Interviewer: A glutamate sits among the mostly hydrophobic strand residues of this site on the bacterial ATP synthase epsilon chain. The binder is a nanobody, numbered sequentially rather than by an antibody scheme.

Target: MRTLNLKLITPARTVLEEEAEEVVANTRDGQITILAHHAPLVSILKPGELLIRLNGKEKPLVVAGGVIEMFENTLVILADTAEHVAEIDLERAEKRARELVEKLKEKSKLDINTYTSLSYMLERDRTRIEVFKKWRK

Starting binder: QVQLVESGGGLVRPGGSLRLSCAASGSISRILLSGWYRQAPGKQRELVARIGIGGIIRYADSVKGRFTISRDNAKNAVYLQMNSLKPEDTAVYYCNAIVGGYEVEEYWGQGTQVTVSS

Structure prediction before any mutation:
């Protein structure tokens, strides 16, 4: 099967630089699947699972938002943070999510900017929890 | 909040050079990807050059070898050195940035005019 060149980069480091047959990412406009020689694209990523497939193996990560760009068979993902599933602290993510849910129950007491920020933070933690549980043994 | 301000446009003869600057203002954690687009009258906006974290750079074919994009992270600024300018480069040039943080957001500047003519 044909491969694309994948680079996943955060401000702190290059997280991955490898070949992939398929990459599944979550953009602001929905989930996309990128294969080798996919047409050029640029999209904003929302917090979500990033799934890399190569030789029948799957490597799941969670990205906390970013940008994805396909050009000349190279897929570049620029993200604020990226975590392998094994790096996720489930207990901490669950605690934060519970706290955020409680804050959001007071919707009438929140301005729109605070509501939007808290909702985004909750989405990130729910994503961490979902992806961790999906891939746990 | 991030604001992008372009400068450096102007009138130049064919074969000349200009250097565009784009300054980002505001307190932000990091610009993930930034660059330049241009739009000539009656045409669609098109990518000219982009630069990202990790040194990732892309140029449109029409400007490769003539234009150079660069970034100064300390100043949150992006530059486009435009050499060997042609009348076909005449356009409004827009700065674009995708900024990280709690929410990833895209910002555009208001544009700067570049005119290449005799």
């Amino acid at each position: 099967m044909r491969t694309l060149n994948l680079k996943l980069i955060t401000p702190a480091r290059t997280v991955l630089e490898e070949e992939a047959e398929e990459v599944v990412a979550n953009t602001r406009d929905g989930q996309i699947t990128i294969l080798a020689h996919h047409a050029p694209l640029v999209s904003i990523l929302k917090p979500g699972e990033l799934l890399i497939r190569l030789n029948g193996k799957e490597k799941p990560l969670v990205v906390a938002g970013g940008v994805i760009e396909m050009f000349e068979n190279t897929l570049v993902i620029l993200a604020d943070t990226a975590e392998h599933v094994a790096e996720i602290d489930l207990e901490r993510a669950e605690k934060r999510a519970r706290e955020l849910v409680e804050k959001l129950k007071e919707k009438s007491k929140l301005d729109i900017n605070t509501y939007t920020s808290l909702s985004y933070m909750l989405e990130r933690d729910r994503t961490r929890i979902e992806v961790f549980k999906k891939w746990r043994k | 909040q991030v604001q992008l301000v372009e400068s450096g446009g102007g009138l130049v003869r064919p074969g000349g050079s200009l250097r565009l600057s784009c300054a980002a203002s505001g307190s932000i954690s990091r610009i993930l990807l930034s660059g330049w687009y241009r739009q000539a009258p009656g045409k669609q906006r098109e990518l000219v050059a982009r630069i990202g974290i990790g040194g990732i750079i892309r140029y449109a074919d029409s400007v490769k070898g003539r234009f150079t994009i660069s970034r100064d992270n300390a100043k949150n600024a992006v530059y486009l050195q435009m050499n060997s300018l042609k009348p076909e480069d005449t356009a409004v040039y827009y700065c674009n940035a995708i900024v990280g943080g709690y929410e990833v957001e895209e910002y555009w500047g208001q544009g700067t005019q570049v005119t290449v003519s005799s």

How do they meet?

Designer: All structures and binding effects here are model predictions, not experimental findings. That glutamate, target E69, forms a salt bridge with binder R58. The binder's CDR1 and CDR2 cover target I9, P11, V67 and L78, while CDR3 reaches I44 and the helical Y120. Each mutant is compared with the parent sequence, the best design so far.

Interviewer: Which way does G54S, in CDR2, move binding?

Designer: Downward, in the prediction. Serine rests against target I9, which glycine only grazes, but neighbouring binder I53 loses I9 and T10, and binder L33 loses L78. Salt bridges appearing elsewhere apparently don't compensate.

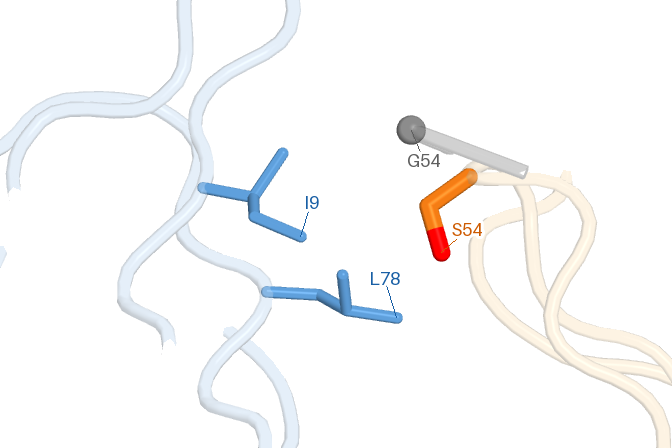
G54S beside target I9 and L78, with the old side chain gray, the new one orange and target residues blue. Throughout, dashed lines are the polar contacts of just the one model drawn; some don't hold up in repeat predictions, and the text doesn't count them.

Interviewer: Is G52V, also in CDR2, favourable or unfavourable?

Designer: Strongly unfavourable, as modelled. Valine packs against target L78, but binder I53 and I56 both lose target I9. A side chain that branches so near the backbone may push the loop out of place.

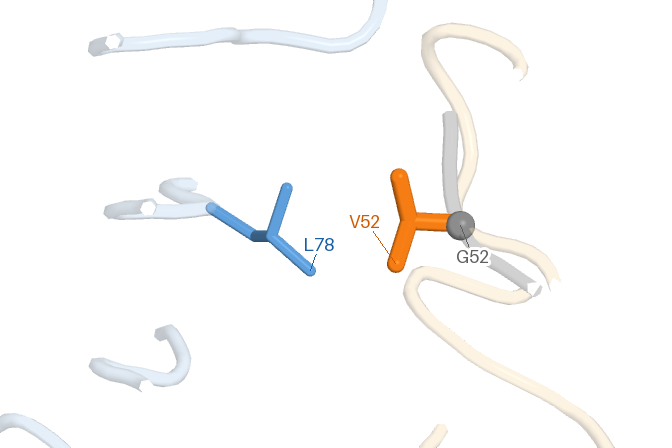
G52V beside target L78.

Interviewer: Should E103W, in CDR3, be avoided?

Designer: Not necessarily; it's predicted to be neutral. Glutamate lies against target Y120, whereas tryptophan merely brushes target R28, and binder L32 picks up target V67. The big ring finds little to cover, and the parent sequence stays.

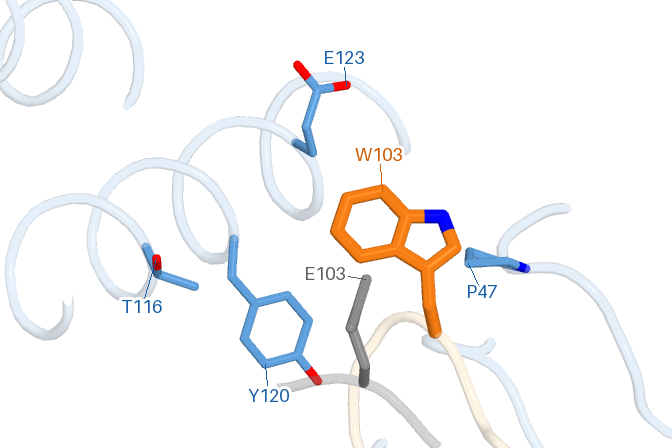
E103W with target P47, T116, Y120 and E123.

Interviewer: How does R58L, in CDR2, compare with the parent sequence?

Designer: Its predicted affinity falls short. Leucine keeps arginine's contact with target F71 but cannot make the salt bridge to E69. That suggests the charge matters as well as the packing.

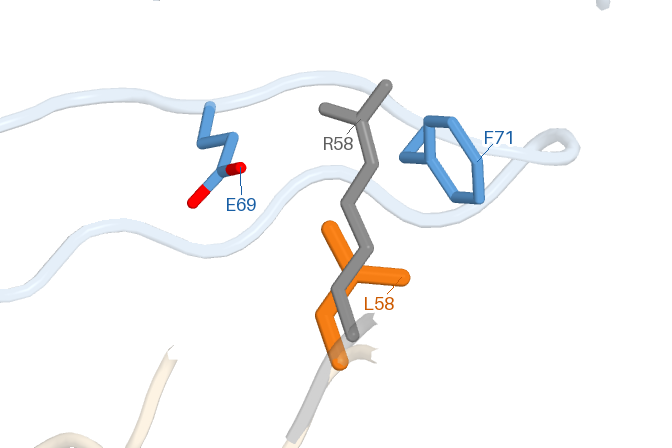
R58L with target E69 and F71.

Interviewer: Do G52H in CDR2 and I98F in CDR3 together make the binder less effective?

Designer: No, more effective by prediction, so this mutant becomes the parent sequence. Histidine hydrogen-bonds to target E69 and packs against V76 and L78, suiting a spot where polar and greasy surfaces meet. Phenylalanine extends isoleucine's contact with target V67 to V42 and I44. Binder R30 and K64 gain salt bridges, though I53 loses its packing. Neither edit can take the credit alone.

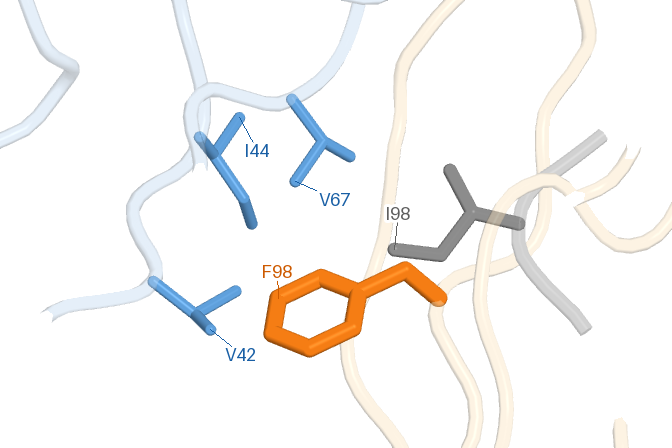
I98F with target V42, I44 and V67.

Interviewer: Does E106G, in CDR3, enhance affinity?

Designer: No, computed affinity is comparable. Glutamate and glycine both only skim target I44, so this side chain seems to contribute little. The edit isn't kept.

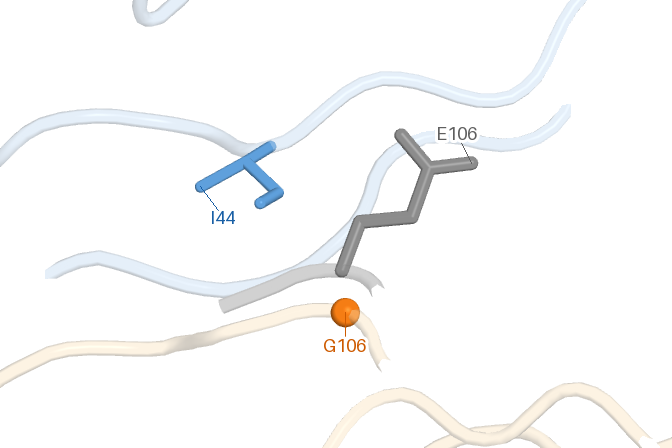
E106G near target I44.

Interviewer: In which direction do R50N and R58W, both in CDR2, take binding?

Designer: Predicted binding deteriorates sharply. In the parent sequence, both arginines form salt bridges with target E69. Asparagine offers a hydrogen bond instead, and tryptophan lies against target F71, E72 and T74. Leaving E69 without those positive partners is the likely cost.

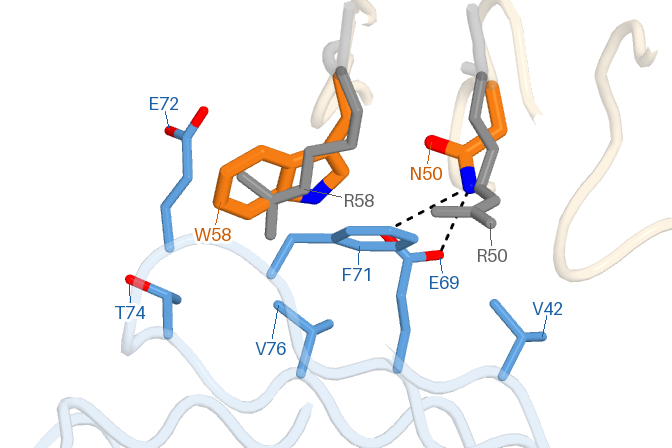
R50N and R58W with target E69, F71, E72 and T74.

Interviewer: Is the CDR3 pair Y102I and V104L favourable?

Designer: It looks neutral in the model. Isoleucine adds target N113 and T116 to tyrosine's contact with S117. Leucine adds target V67 and keeps valine's backbone hydrogen bond to R28. The wider contact brings no evident gain, and neither edit is carried forward.

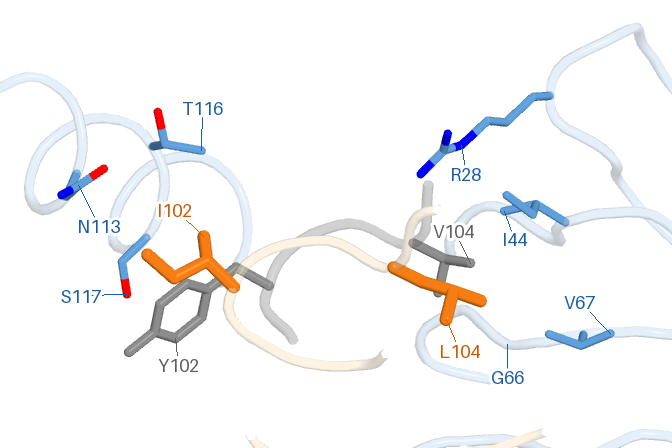
Y102I and V104L with target R28, I44, V67, N113, T116 and S117.

Interviewer: Is R50F an edit to avoid?

Designer: Yes, predicted binding drops steeply. Arginine packs against target E69 and pairs with its charge, while phenylalanine finds no stable contact. This edit comes alone, so it is direct evidence that R50 matters.

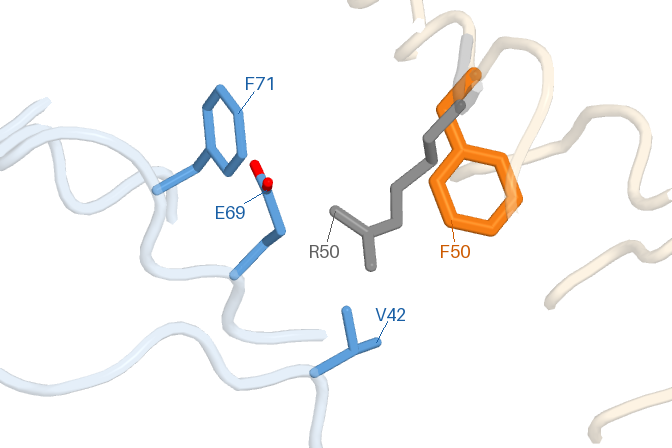
R50F with target V42, E69 and F71.

Interviewer: How does the mutant with I56L in CDR2 and F98P in CDR3 compare?

Designer: It falls far short of the parent sequence in predicted affinity. Position 56 hardly reaches target V76 either way. Proline keeps target V67 but gives up phenylalanine's hold on V42 and I44, and it also constrains the backbone. I suspect F98P, though the edits aren't separated.

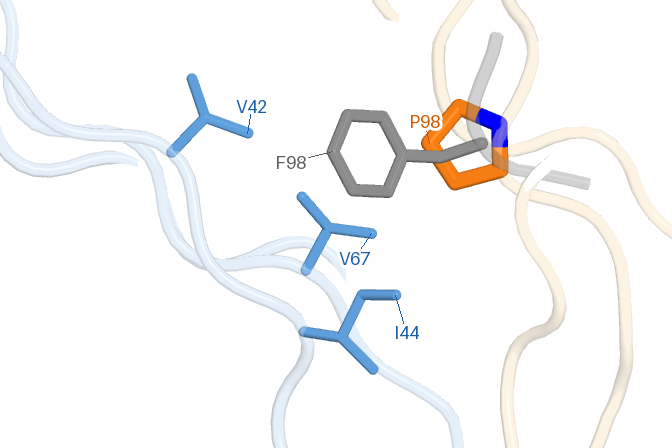
F98P with target V42, I44 and V67.

Interviewer: Does I53M, in CDR2, make the binder less effective?

Designer: No, the model has it binding more effectively. Isoleucine by now only grazes target L78, whereas methionine packs against T10, P11 and L78, and binder L32 gains target G66. A longer, flexible chain probably reaches surface that the branched one misses. I53M joins the parent sequence.

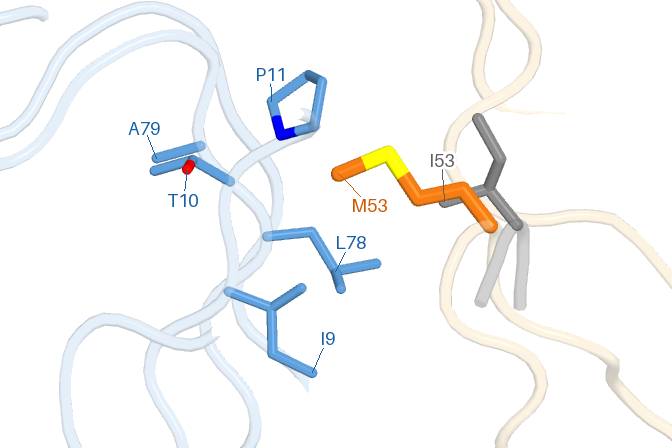
I53M with target I9, T10, P11 and L78.

Interviewer: Does F98Y give enhanced affinity?

Designer: No, it's predicted to be comparable. Both rings cover target V42, I44 and V67, so the hydroxyl seems tolerated without adding anything. Phenylalanine stays.

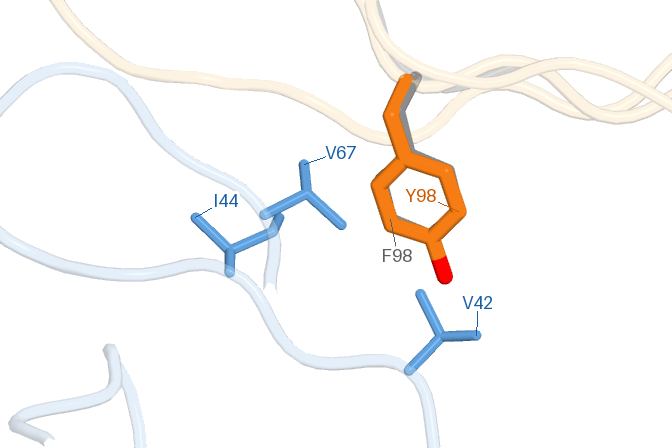
F98Y with target V42, I44 and V67.

Interviewer: Which way does binding go with R58Y and V104P?

Designer: Far downward, as computed. Tyrosine keeps target F71 but loses the salt bridge to E69. Proline retains valine's contacts with target R28 and I44 but loses G66. The missing charge echoes R58L, although the proline may add to the damage.

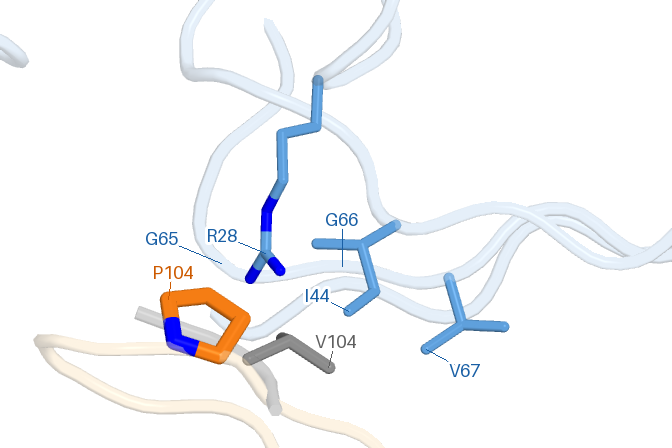
V104P with target R28, I44 and G66.

Interviewer: Is Y102G favourable or unfavourable?

Designer: Favourable in the prediction, and it enters the parent sequence. Tyrosine hydrogen-bonds to target S117 and packs against Y120, while glycine has almost no contact. However, binder G101 gains a backbone hydrogen bond to target D80, and binder E103 settles against Y120. Glycine may free the loop to seat its neighbours.

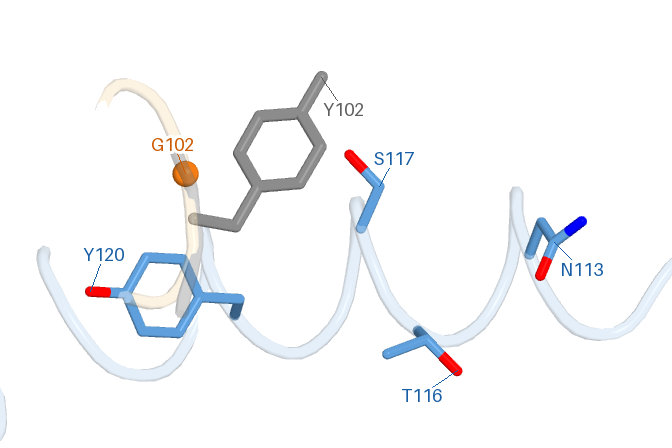
Y102G with target N113, T116, S117 and Y120.

Interviewer: Should G54R be avoided?

Designer: Not necessarily; the computed effect is neutral. Unlike glycine, arginine packs against target I9 and R13 and hydrogen-bonds to the backbone of P11 and A12. Binder H52 loses its packing against target E69, which may offset that. Glycine stays.

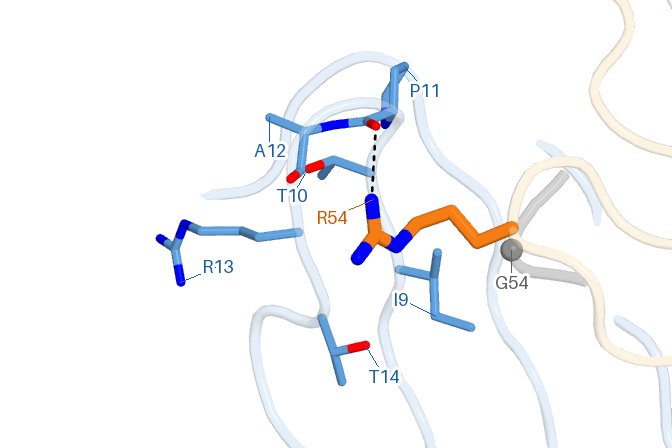
G54R with target I9, P11, A12 and R13.

Interviewer: How does E106M compare with the parent sequence?

Designer: It matches closely in predicted affinity and isn't adopted. Methionine, like glutamate, stays at the fringe of target I44. Binder R50 loses some packing against target E69, at no apparent cost.

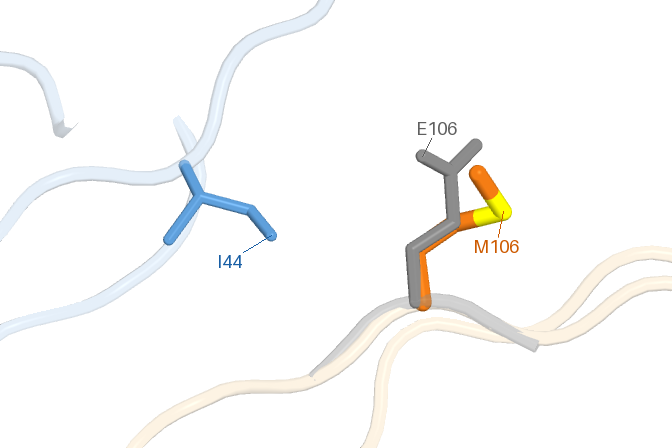
E106M near target I44.

Interviewer: Do G102Y and E103F together make the binder less effective?

Designer: Yes, less effective as modelled. Tyrosine spreads over target P47, A64, Y120, E123 and R124 and makes a backbone hydrogen bond with G65, while phenylalanine adds P47 to glutamate's contact with Y120. Yet binder G101 loses its bond to target D80, and binder M53 loses target I9. The rings may gain their contacts by shifting the loop.

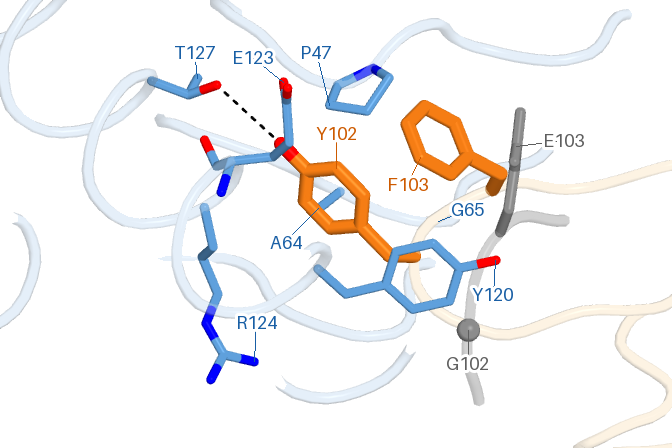
G102Y and E103F with target P47, A64, G65, Y120, E123 and R124.

Interviewer: Does L33F in CDR1, with F98E, enhance affinity?

Designer: No, predicted affinity is greatly diminished. The model can't place this mutant reliably, so there are no new contacts to read. In the parent sequence, L33 rests on target L78, and F98 on target V42, I44 and V67. A charge on that greasy patch could be costly, as could crowding at position 33.

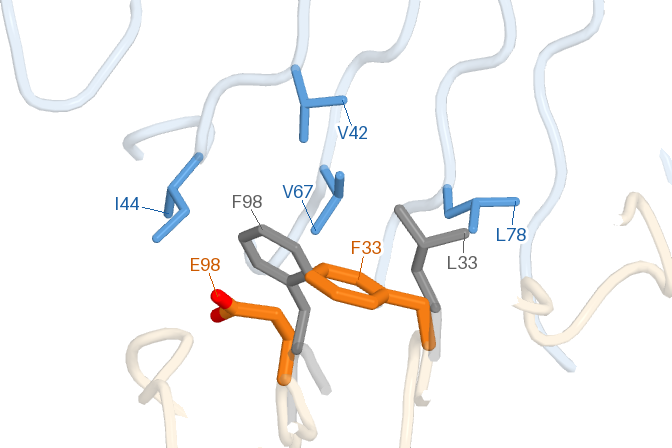
L33F and F98E with target V42, I44, V67 and L78.

Interviewer: Which design is best overall?

Designer: The one carrying G52H, I53M, I98F and Y102G. It is predicted to bind far better than the start, with a confidently modelled interface.

Final binder: QVQLVESGGGLVRPGGSLRLSCAASGSISRILLSGWYRQAPGKQRELVARIHMGGIIRYADSVKGRFTISRDNAKNAVYLQMNSLKPEDTAVYYCNAFVGGGEVEEYWGQGTQVTVSS

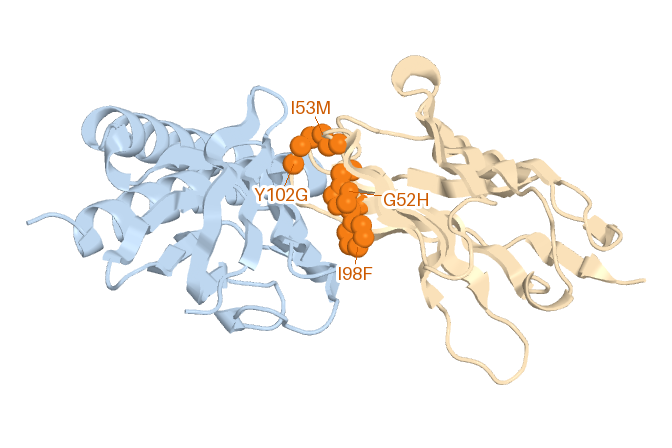
The whole final complex, with the target pale blue, the binder pale orange and side chains that differ from the start as orange spheres.

Interviewer: So what does this target want from a binder?

Designer: The predictions favour positive and polar partners around target E69: arginines at binder positions 50 and 58, with histidine at 52. Beside them, they favour an aromatic ring at 98 over target V42, I44 and V67, and methionine at 53 against target T10, P11 and L78. In CDR3, they favour glycine at 102, with backbone hydrogen bonds from binder G101 to target D80 and binder V104 to target R28. Position 106 looks tolerant.

They disfavour replacing either arginine with an uncharged residue, valine at 52 and serine at 54. Proline or glutamate at 98 also looks risky, though each comes paired with another edit. Above all, they favour judging a side chain by the whole interface, since its new contacts can come at its neighbours' expense.